# A nanobody against the rRNA-processing protein EFG1

The target is EFG1 from Rhizopus: MAFVNQQQQQQQRQGGFKRKRNNNAEVPESSSKIKKRIRDINRTLNKKNKDTLSAQAIIELKRKLRTLQYELGERVIDDKEQKMATKYHAVKHFERKKTERKINQIEKQLKEENDSEKKRELQVKLEEFKLNMLYIRNYPKTVPYVSLYPKDNENDEKSVARKQRILQEIKTALEKGDKSLREFTKSYRDKYREKLIKQGIIIIEPLAEDEEQQQQQEEGKEDEDDFFEK

The starting nanobody, numbered sequentially along its chain: QVQLVESGGGLVQAGGSLRLSCAASGSPLSIRSTGWYRQAPGKQRELVAAITVLGRIIYADSVKGRFTLSRDNAKNTVYLQMNSLKPEDTAVYYCNVNLSSKYWGQGTQVTVSS

Predicted structure:
């Protein structure tokens, strides 16, 4: 608790600078701070400095280096997601408000409507706008947003296909439950991470054999329990 | 944007059966609500059956138990199986996506003789 508040205060004290605003959430270390720590470890592991270190100290520095490289990769992805969020904030905000208004209007009409056939029609439309809301709220953060209510520029076949695929994926995840919807969102982040690793933009040193075995064992347990019991 | 083609209508005796098909192109029906409406001469168009985006199927009271709506996602087609047909079922049947008045096909005529 106190550690989290300390980090928030340190970032907020630098007045007049262009820092991300903290909305009461814990703020992870910036990519530039992590890069500096990585450089410091690499300098210590330089041949000149390496001769003064024990074998155990070298192992510990390499473990710390791997942790920092992973954290840096996560900050790089977070920065991409933030850039996308900023770029599409206005259109997503407008579409969320428009969708909310449609839902509220239909719900109000349902309370007042006595004709059973008109009620059925309204309920069908209500489900459509609820799916639209899920699309807006769960659209992958690493992928350019495709508008649900375009004006005149919706003729790009690739964008239309992406919209349709993402709607289908969200619908499928919804049918399987809330856990599947979180997995859908995570899968797009994971795919982007793998892309960056393959491109060499994210660099993670391999784990030692014993650490790889231990990490794989822990991941395998969690995955097996989730997949095979449902 | 979405194109709809209705088929399967015709002339049938009371008590008979027909199966209507609505084939769609331009968008998967699996991510859209789809429904059948009908319009008899001199009457307003009315909802007959619909499948919602979440897969819930809704029927008008006048057709419950006699009509069955289904969807084949691989063929992007919605079917309306109409059994125990009555003269009152005589109408032009229309398929509609998003239950929107803007996207109507030409319809298919169903005539039930007594």
């Amino acid at each position: 608790m106190a550690f989290v508040n300390q980090q928030q205060q340190q970032q907020q004290r630098q007045g007049g600078f262009k820092r991300k605003r903290n909305n009461n959430a814990e703020v992870p270390e910036s990519s530039s701070k992590i890069k500096k720590r990585i450089r410091d470890i690499n300098r210590t592991l330089n041949k000149k400095n390496k001769d003064t270190l024990s074998a155990q100290a070298i192992i510990e520095l390499k473990r710390k280096l791997r942790t920092l490289q992973y954290e840096l990769g996560e900050r790089v992805i977070d920065d991409k997601e933030q850039k996308m969020a900023t770029k599409y904030h206005a259109v997503k905000h407008f579409e969320r408000k428009k969708t909310e208004r449609k839902i509220n209007q239909i719900e109000k009409q349902l309370k007042e409507e006595n004709d059973s056939e008109k009620k059925r029609e309204l309920q069908v439309k209500l489900e459509e706008f609820k799916l639209n809301m899920l699309y807006i709220r769960n659209y992958p953060k690493t992928v350019p947003y495709v508008s649900l209510y375009p004006k005149d520029n919706e003729n790009d076949e690739k964008s239309v296909a992406r919209k349709q695929r993402i709607l289908q994926e969200i619908k499928t995840a919804l049918e399987k439950g809330d856990k599947s919807l979180r997995e859908f969102t995570k899968s797009y982040r994971d795919k982007y991470r793998e892309k960056l690793i393959k491109q060499g933009i994210i660099i993670i040193e391999p784990l030692a054999e014993d650490e790889e075995q231990q990490q794989q064992q822990e991941e395998g347990k969690e995955d097996e329990d989730d997949f095979f019991e449902k | 944007q979405v194109q709809l083609v209705e088929s399967g209508g015709g002339l049938v005796q009371a008590g008979g059966s027909l199966r209507l098909s609505c084939a769609a192109s331009g968008s998967p029906l699996s991510i859209r609500s789809t429904g059948w409406y009908r319009q008899a001469p001199g009457k307003q168009r009315e909802l007959v059956a619909a499948i919602t985006v979440l897969g819930r199927i809704i029927y008008a009271d006048s057709v419950k138990g006699r009509f069955t709506l289904s969807r084949d996602n691989a063929k992007n087609t919605v079917y309306l199986q109409m059994n125990s047909l009555k003269p009152e079922d005589t109408a032009v049947y229309y398929c509609n996506v998003n239950l929107s008045s803007k996207y109507w096909g030409q319809g298919t005529q169903v005539t039930v003789s007594s």

All structures and binding effects described here are computed predictions, not measurements.

## Trial 1. I31V

Under the I31V variant, interaction with the target is predicted to be disfavoured. In the binder's CDR1 loop, Ile31 rests against target Gln164, Leu167 and Gln168. Valine, one carbon smaller, no longer reaches Gln164, which may explain the decline. The starting sequence remains the working design.

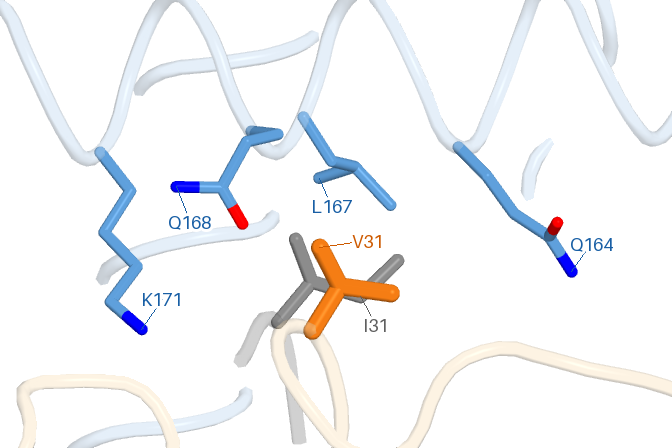
I31V, with the old side chain in gray, the new in orange, and target Gln164, Leu167, Gln168 and Lys171 in blue. Each close-up shows one of several predicted models, with close polar atoms joined by dashes; the text follows the consensus of the predictions, so the two can differ.

## Trial 2. G26R, I31Q and I58M

Carrying G26R, I31Q and I58M, the modelled complex appears less stable than that of the working design. Binder Arg26 loses glycine's backbone hydrogen bond to target Gln164, while Gln31 bonds to the Gln164 backbone but leaves Gln168. In CDR2, Met58 extends from target Arg120 to Gln123 and Val124. The CDR1 losses may outweigh this broader contact, and the set is dropped.

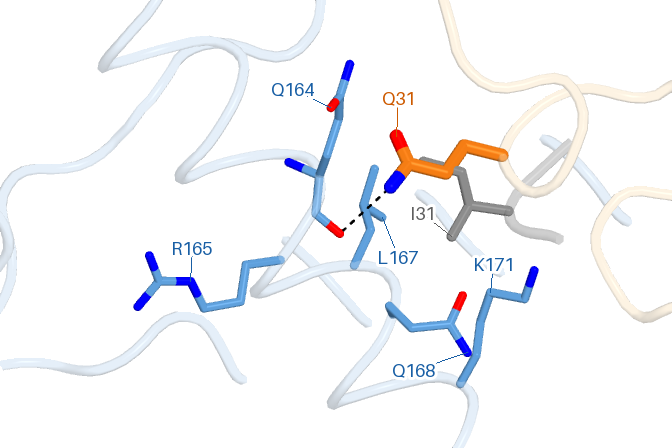
I31Q beside target Gln164, Leu167 and Gln168.

## Trial 3. P28S

With P28S, predicted binding gets worse. The ring of Pro28 in CDR1 lies against target Gln164, whereas serine only grazes Gln164 and Gln168. Proline probably supplies both contact surface and loop rigidity, and it stays.

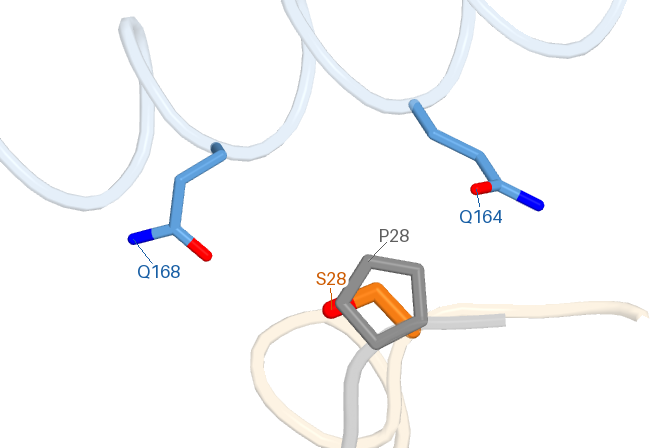
P28S near target Gln164 and Gln168.

## Trial 4. I31N, L54N and N98Y

As a result of I31N, L54N and N98Y, predicted affinity is lost. Binder Asn31 and Asn54 exchange packing for hydrogen bonds, to target Gln164 and Glu127 respectively. In CDR3, Tyr98 meets target Glu128 as asparagine does. Polar groups must shed water to bond, so the new bonds may not repay the lost nonpolar contact. None of these mutations is kept.

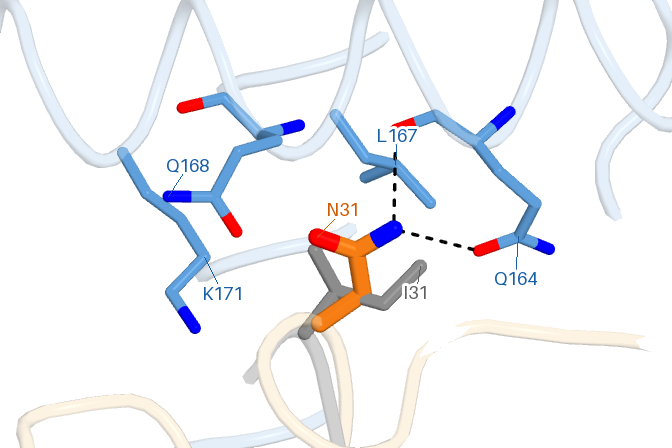
I31N with target Gln164, Leu167 and Gln168.

## Trial 5. P28I, R56Y and Y59R

Carrying P28I, R56Y and Y59R, the nanobody is expected to bind more weakly than the working design. In CDR2, Tyr56 touches target Glu127 but cannot replace arginine's salt bridge, and Arg59 loses a backbone hydrogen bond to target Arg120. Binder Ile28 scarcely reaches target Gln164. Any of these losses could matter, and the set is discarded.

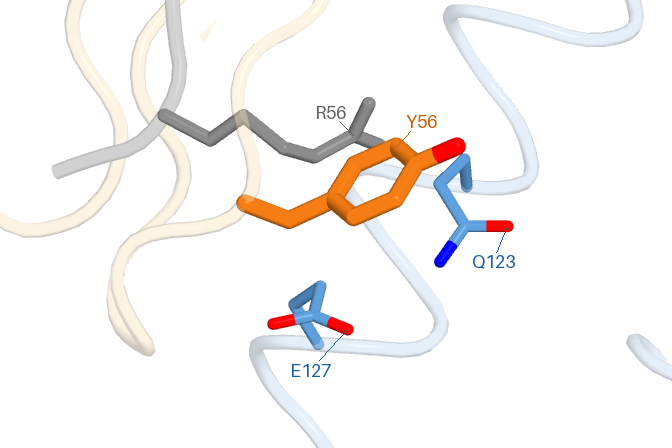
R56Y beside target Gln123 and Glu127.

## Trial 6. I31V, L54F and S100N

Together, I31V, L54F and S100N render the binder stickier toward the target in the model. Leu54 in CDR2 contacts only target Glu127, but Phe54 also reaches Lys130, Leu131, Leu134 and Leu174, a leucine-rich patch suited to a broad nonpolar ring. Asn100 in CDR3 adds a hydrogen bond to target Lys125, and binder Val31 again withdraws from target Gln164.

Since I31V alone is unfavourable, the gain probably comes from its companions. All three enter the working design.

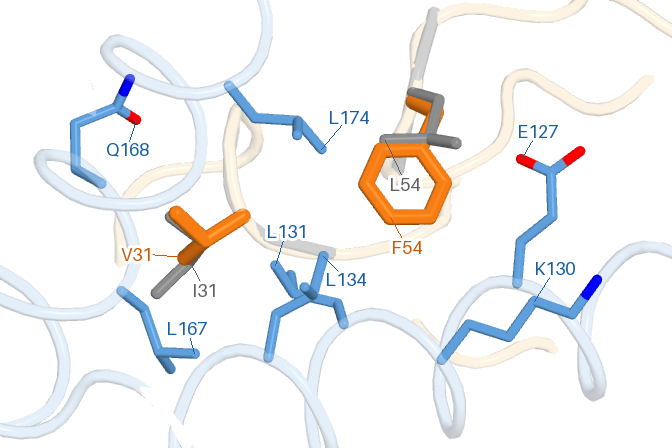
L54F and I31V among target Glu127, Lys130, Leu131, Leu134, Leu167, Gln168 and Leu174.

## Trial 7. K102P

Under the K102P variant, interaction is predicted to be favoured. Neither residue at this CDR3 position makes lasting contact with the target. Elsewhere, binder Arg32 gains contacts with target Glu128 and the Val31 backbone bonds to target Lys171, while some packing by binder Val31, Ser33 and Thr52 disappears. Proline may help by restraining the loop, though the contacts do not establish this. K102P is carried forward.

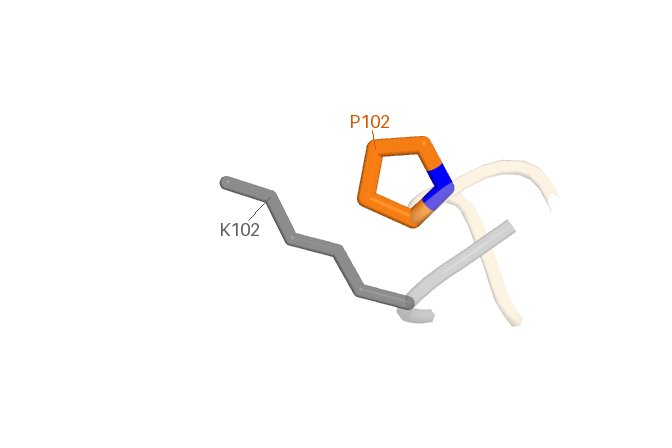
K102P, with no target residue near enough to draw.

## Trial 8. V31I, R32V and T34M

Carrying V31I, R32V and T34M in CDR1, the modelled complex appears less stable. Binder Arg32 forms a salt bridge with target Glu128, bonds to Asn132 and lies against Leu131; valine does none of this. Ile31 recovers target Gln164 and Gln168, and position 34 stays out of contact. Losing arginine is the likeliest cause, although it is not isolated. The working design stands.

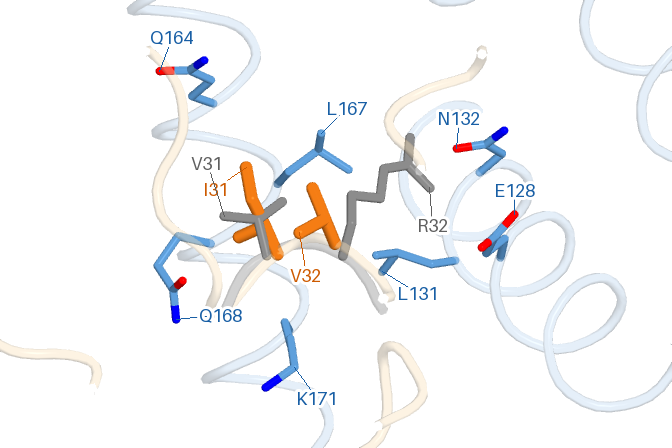
V31I and R32V with target Glu128, Leu131, Asn132, Gln164, Leu167 and Gln168.

## Trial 9. G55D

When it comes to G55D, predicted binding stays about where it is. Gly55 in CDR2 has no stable partner, whereas aspartate forms a salt bridge with target Lys171 but also approaches the negatively charged Glu175. Attraction and repulsion may roughly cancel, and the mutation is not adopted here.

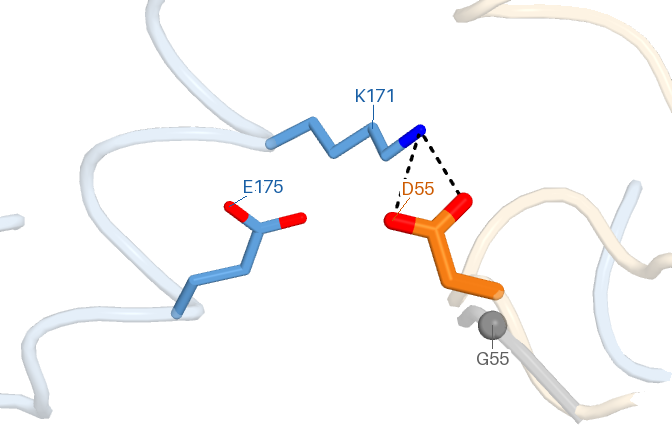
G55D near target Lys171 and Glu175.

## Trial 10. S27D, S33M and V53I

As a result of S27D, S33M and V53I, much predicted affinity is lost. In the working design, Ser33 hydrogen-bonds to target Glu128, and Val53 nestles among target Glu127, Glu128, Leu131 and Lys171. Larger side chains might crowd this region, but the variant cannot be placed reliably on the target, so this is conjecture. The set is dropped.

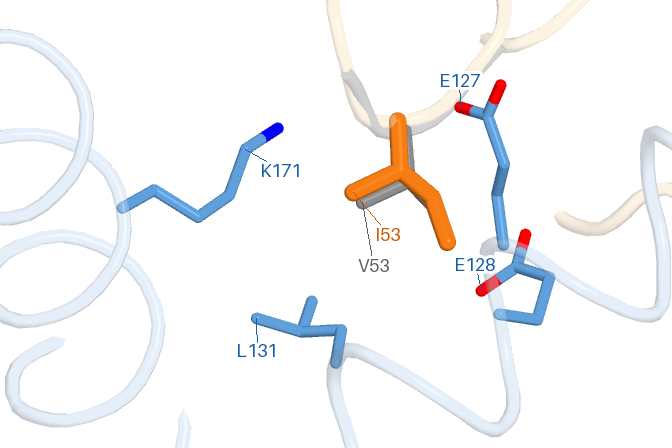
V53I overlaid on the earlier design's pose, with target Glu127, Glu128, Leu131 and Lys171.

## Trial 11. L99W

Carrying L99W, the nanobody is expected to bind much like the working design. Leu99 in CDR3 rests on target Val124, while tryptophan merely brushes Glu128. The contacts do not explain why this exchange costs so little. Leucine stays.

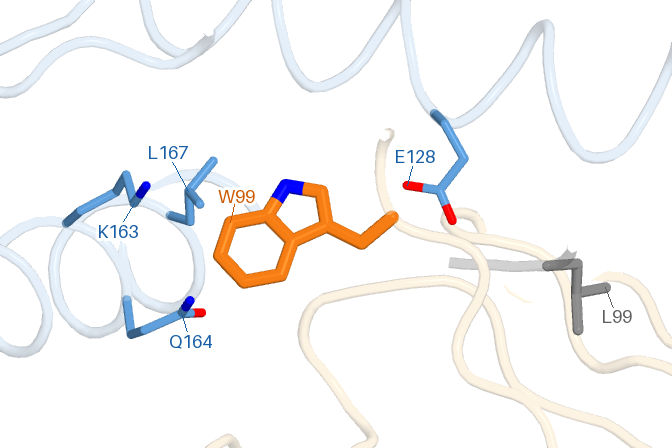
L99W, with the old binder overlaid on the new pose, near target Glu128, Lys163, Gln164 and Leu167.

## Trial 12. V31H, S33Y and F54I

In the model, V31H, S33Y and F54I render the binder less sticky. It also docks differently: binder His31 meets target Leu45 and Lys62, Tyr33 meets target Ile203, and Ile54 meets target Arg66 and Gln215. The move suggests that the altered loops no longer complement the original site. The working design is unchanged.

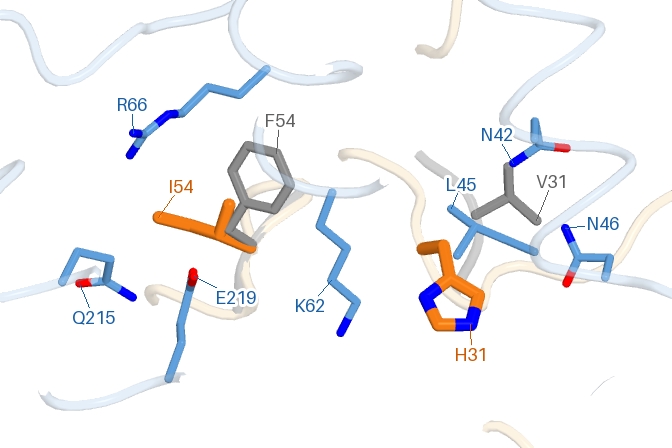
F54I and V31H, with the old binder overlaid on the new pose, near target Leu45, Lys62, Arg66 and Gln215.

## Trial 13. F54L

Under the F54L variant, interaction is predicted to be strongly disfavoured. Leucine keeps target Glu127 and Leu174 but gives up Lys130, Leu131 and Leu134, and hydrogen bonds from binder Val31, Arg32 and Tyr59 also vanish. This single reversion isolates the importance of Phe54, which is retained. Hydrophobicity alone seems insufficient without the reach and shape of the ring.

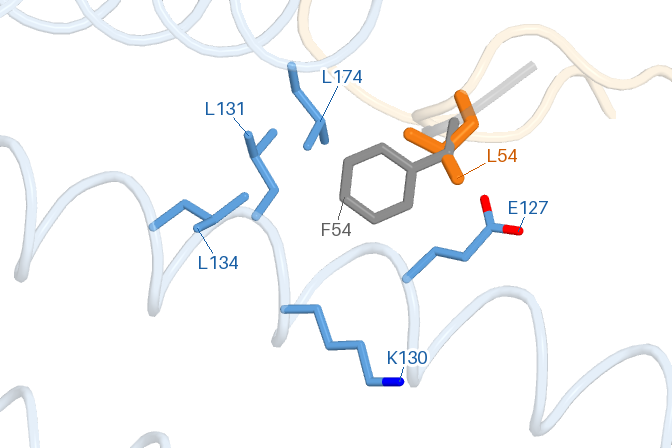
F54L among target Glu127, Lys130, Leu131, Leu134 and Leu174.

## Trial 14. S27H

Carrying S27H, the modelled complex appears about as stable as before. Both side chains at this CDR1 position only skim target Gln164, consistent with a tolerant spot at the rim of the interface. Serine remains.

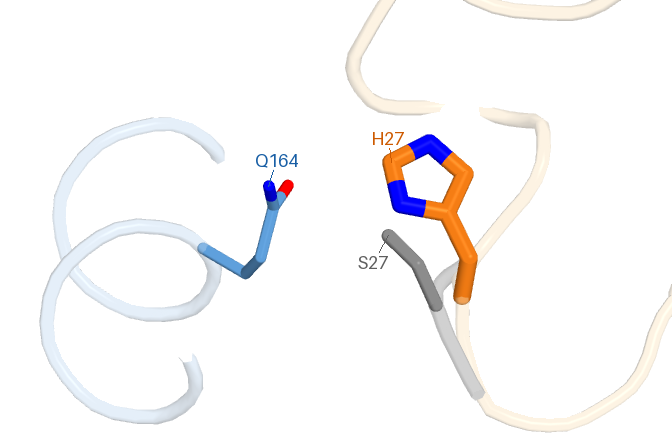
S27H beside target Gln164.

## Trial 15. R32K, S33G and F54W

With R32K, S33G and F54W, predicted binding gets far worse. No reliable bound arrangement emerges, so only the old contacts offer clues. Lysine has less hydrogen-bonding capacity than binder Arg32, glycine removes the hydroxyl that binds target Glu128, and tryptophan may overfill the Phe54 site. These effects cannot be separated, and the set is discarded.

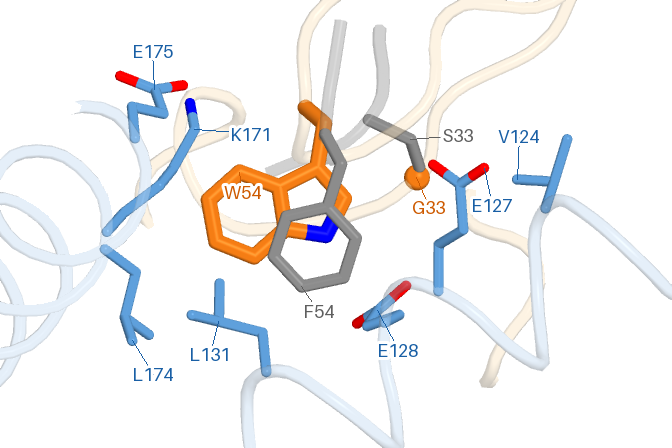
F54W and S33G with target Glu127, Glu128, Leu131 and Leu174.

## Trial 16. G55D, I57P and I58L

As a result of G55D, I57P and I58L in CDR2, predicted affinity is gained. Asp55 again pairs with target Lys171 near Glu175. Pro57, like the isoleucine it replaces, has no lasting target contact, and Leu58 preserves the packing against target Arg120. Binder framework residue Leu47 gains packing against target Glu117.

Because G55D alone changes little, the benefit probably involves its companions, perhaps through a proline-stiffened loop. All three are kept.

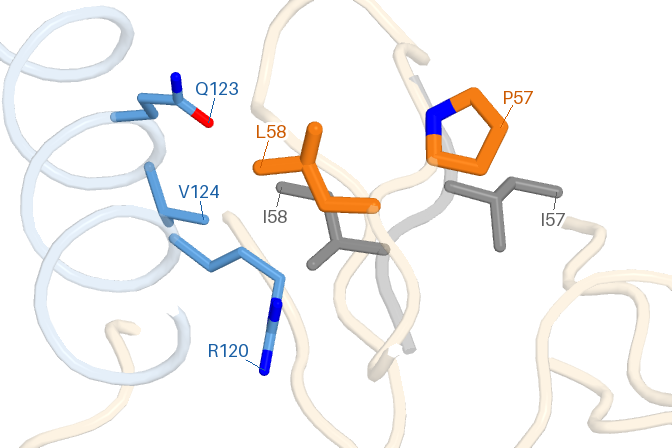
I58L and I57P near target Arg120, Gln123 and Val124.

## What the target favours

The best design comes from trial 16 and carries I31V, L54F, G55D, I57P, I58L, S100N and K102P. It is predicted to bind far better than the starting nanobody, through a confidently modelled interface.

Its sequence is: QVQLVESGGGLVQAGGSLRLSCAASGSPLSVRSTGWYRQAPGKQRELVAAITVFDRPLYADSVKGRFTLSRDNAKNTVYLQMNSLKPEDTAVYYCNVNLNSPYWGQGTQVTVSS

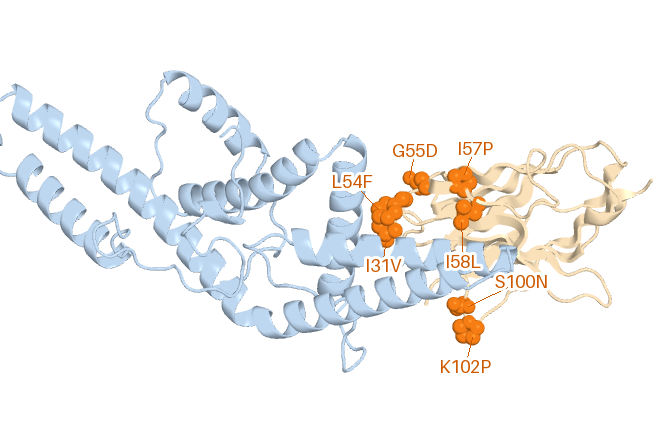
The final complex, with the target in pale blue, the binder in pale orange and side chains that differ from the start as orange spheres.

The predictions favour a binder that covers the target's helical surface from Glu117 to Leu134 and from Gln164 to Glu175. The clearest preference is for phenylalanine at binder position 54, against target Leu131, Leu134 and Leu174. Around it, the favoured designs keep a compact Val53, a positive Arg56 for target Glu127, and Ser33 for hydrogen bonding to target Glu128. They also keep Arg32, although its contacts vary between models. The evidence for these neighbours comes only from combined mutations.

Along target Gln164 to Gln168, the predictions favour binder Pro28 and a branched nonpolar residue at 31, where isoleucine beats valine in the only direct comparison. Away from the contacts, proline helps at binder position 102 and possibly at 57. The changes to avoid are shrinking Phe54, putting serine at 28 and, less certainly, placing polar residues at 31 or 54, removing the charge at 32 or 56, and enlarging the side chains at 33 or 53.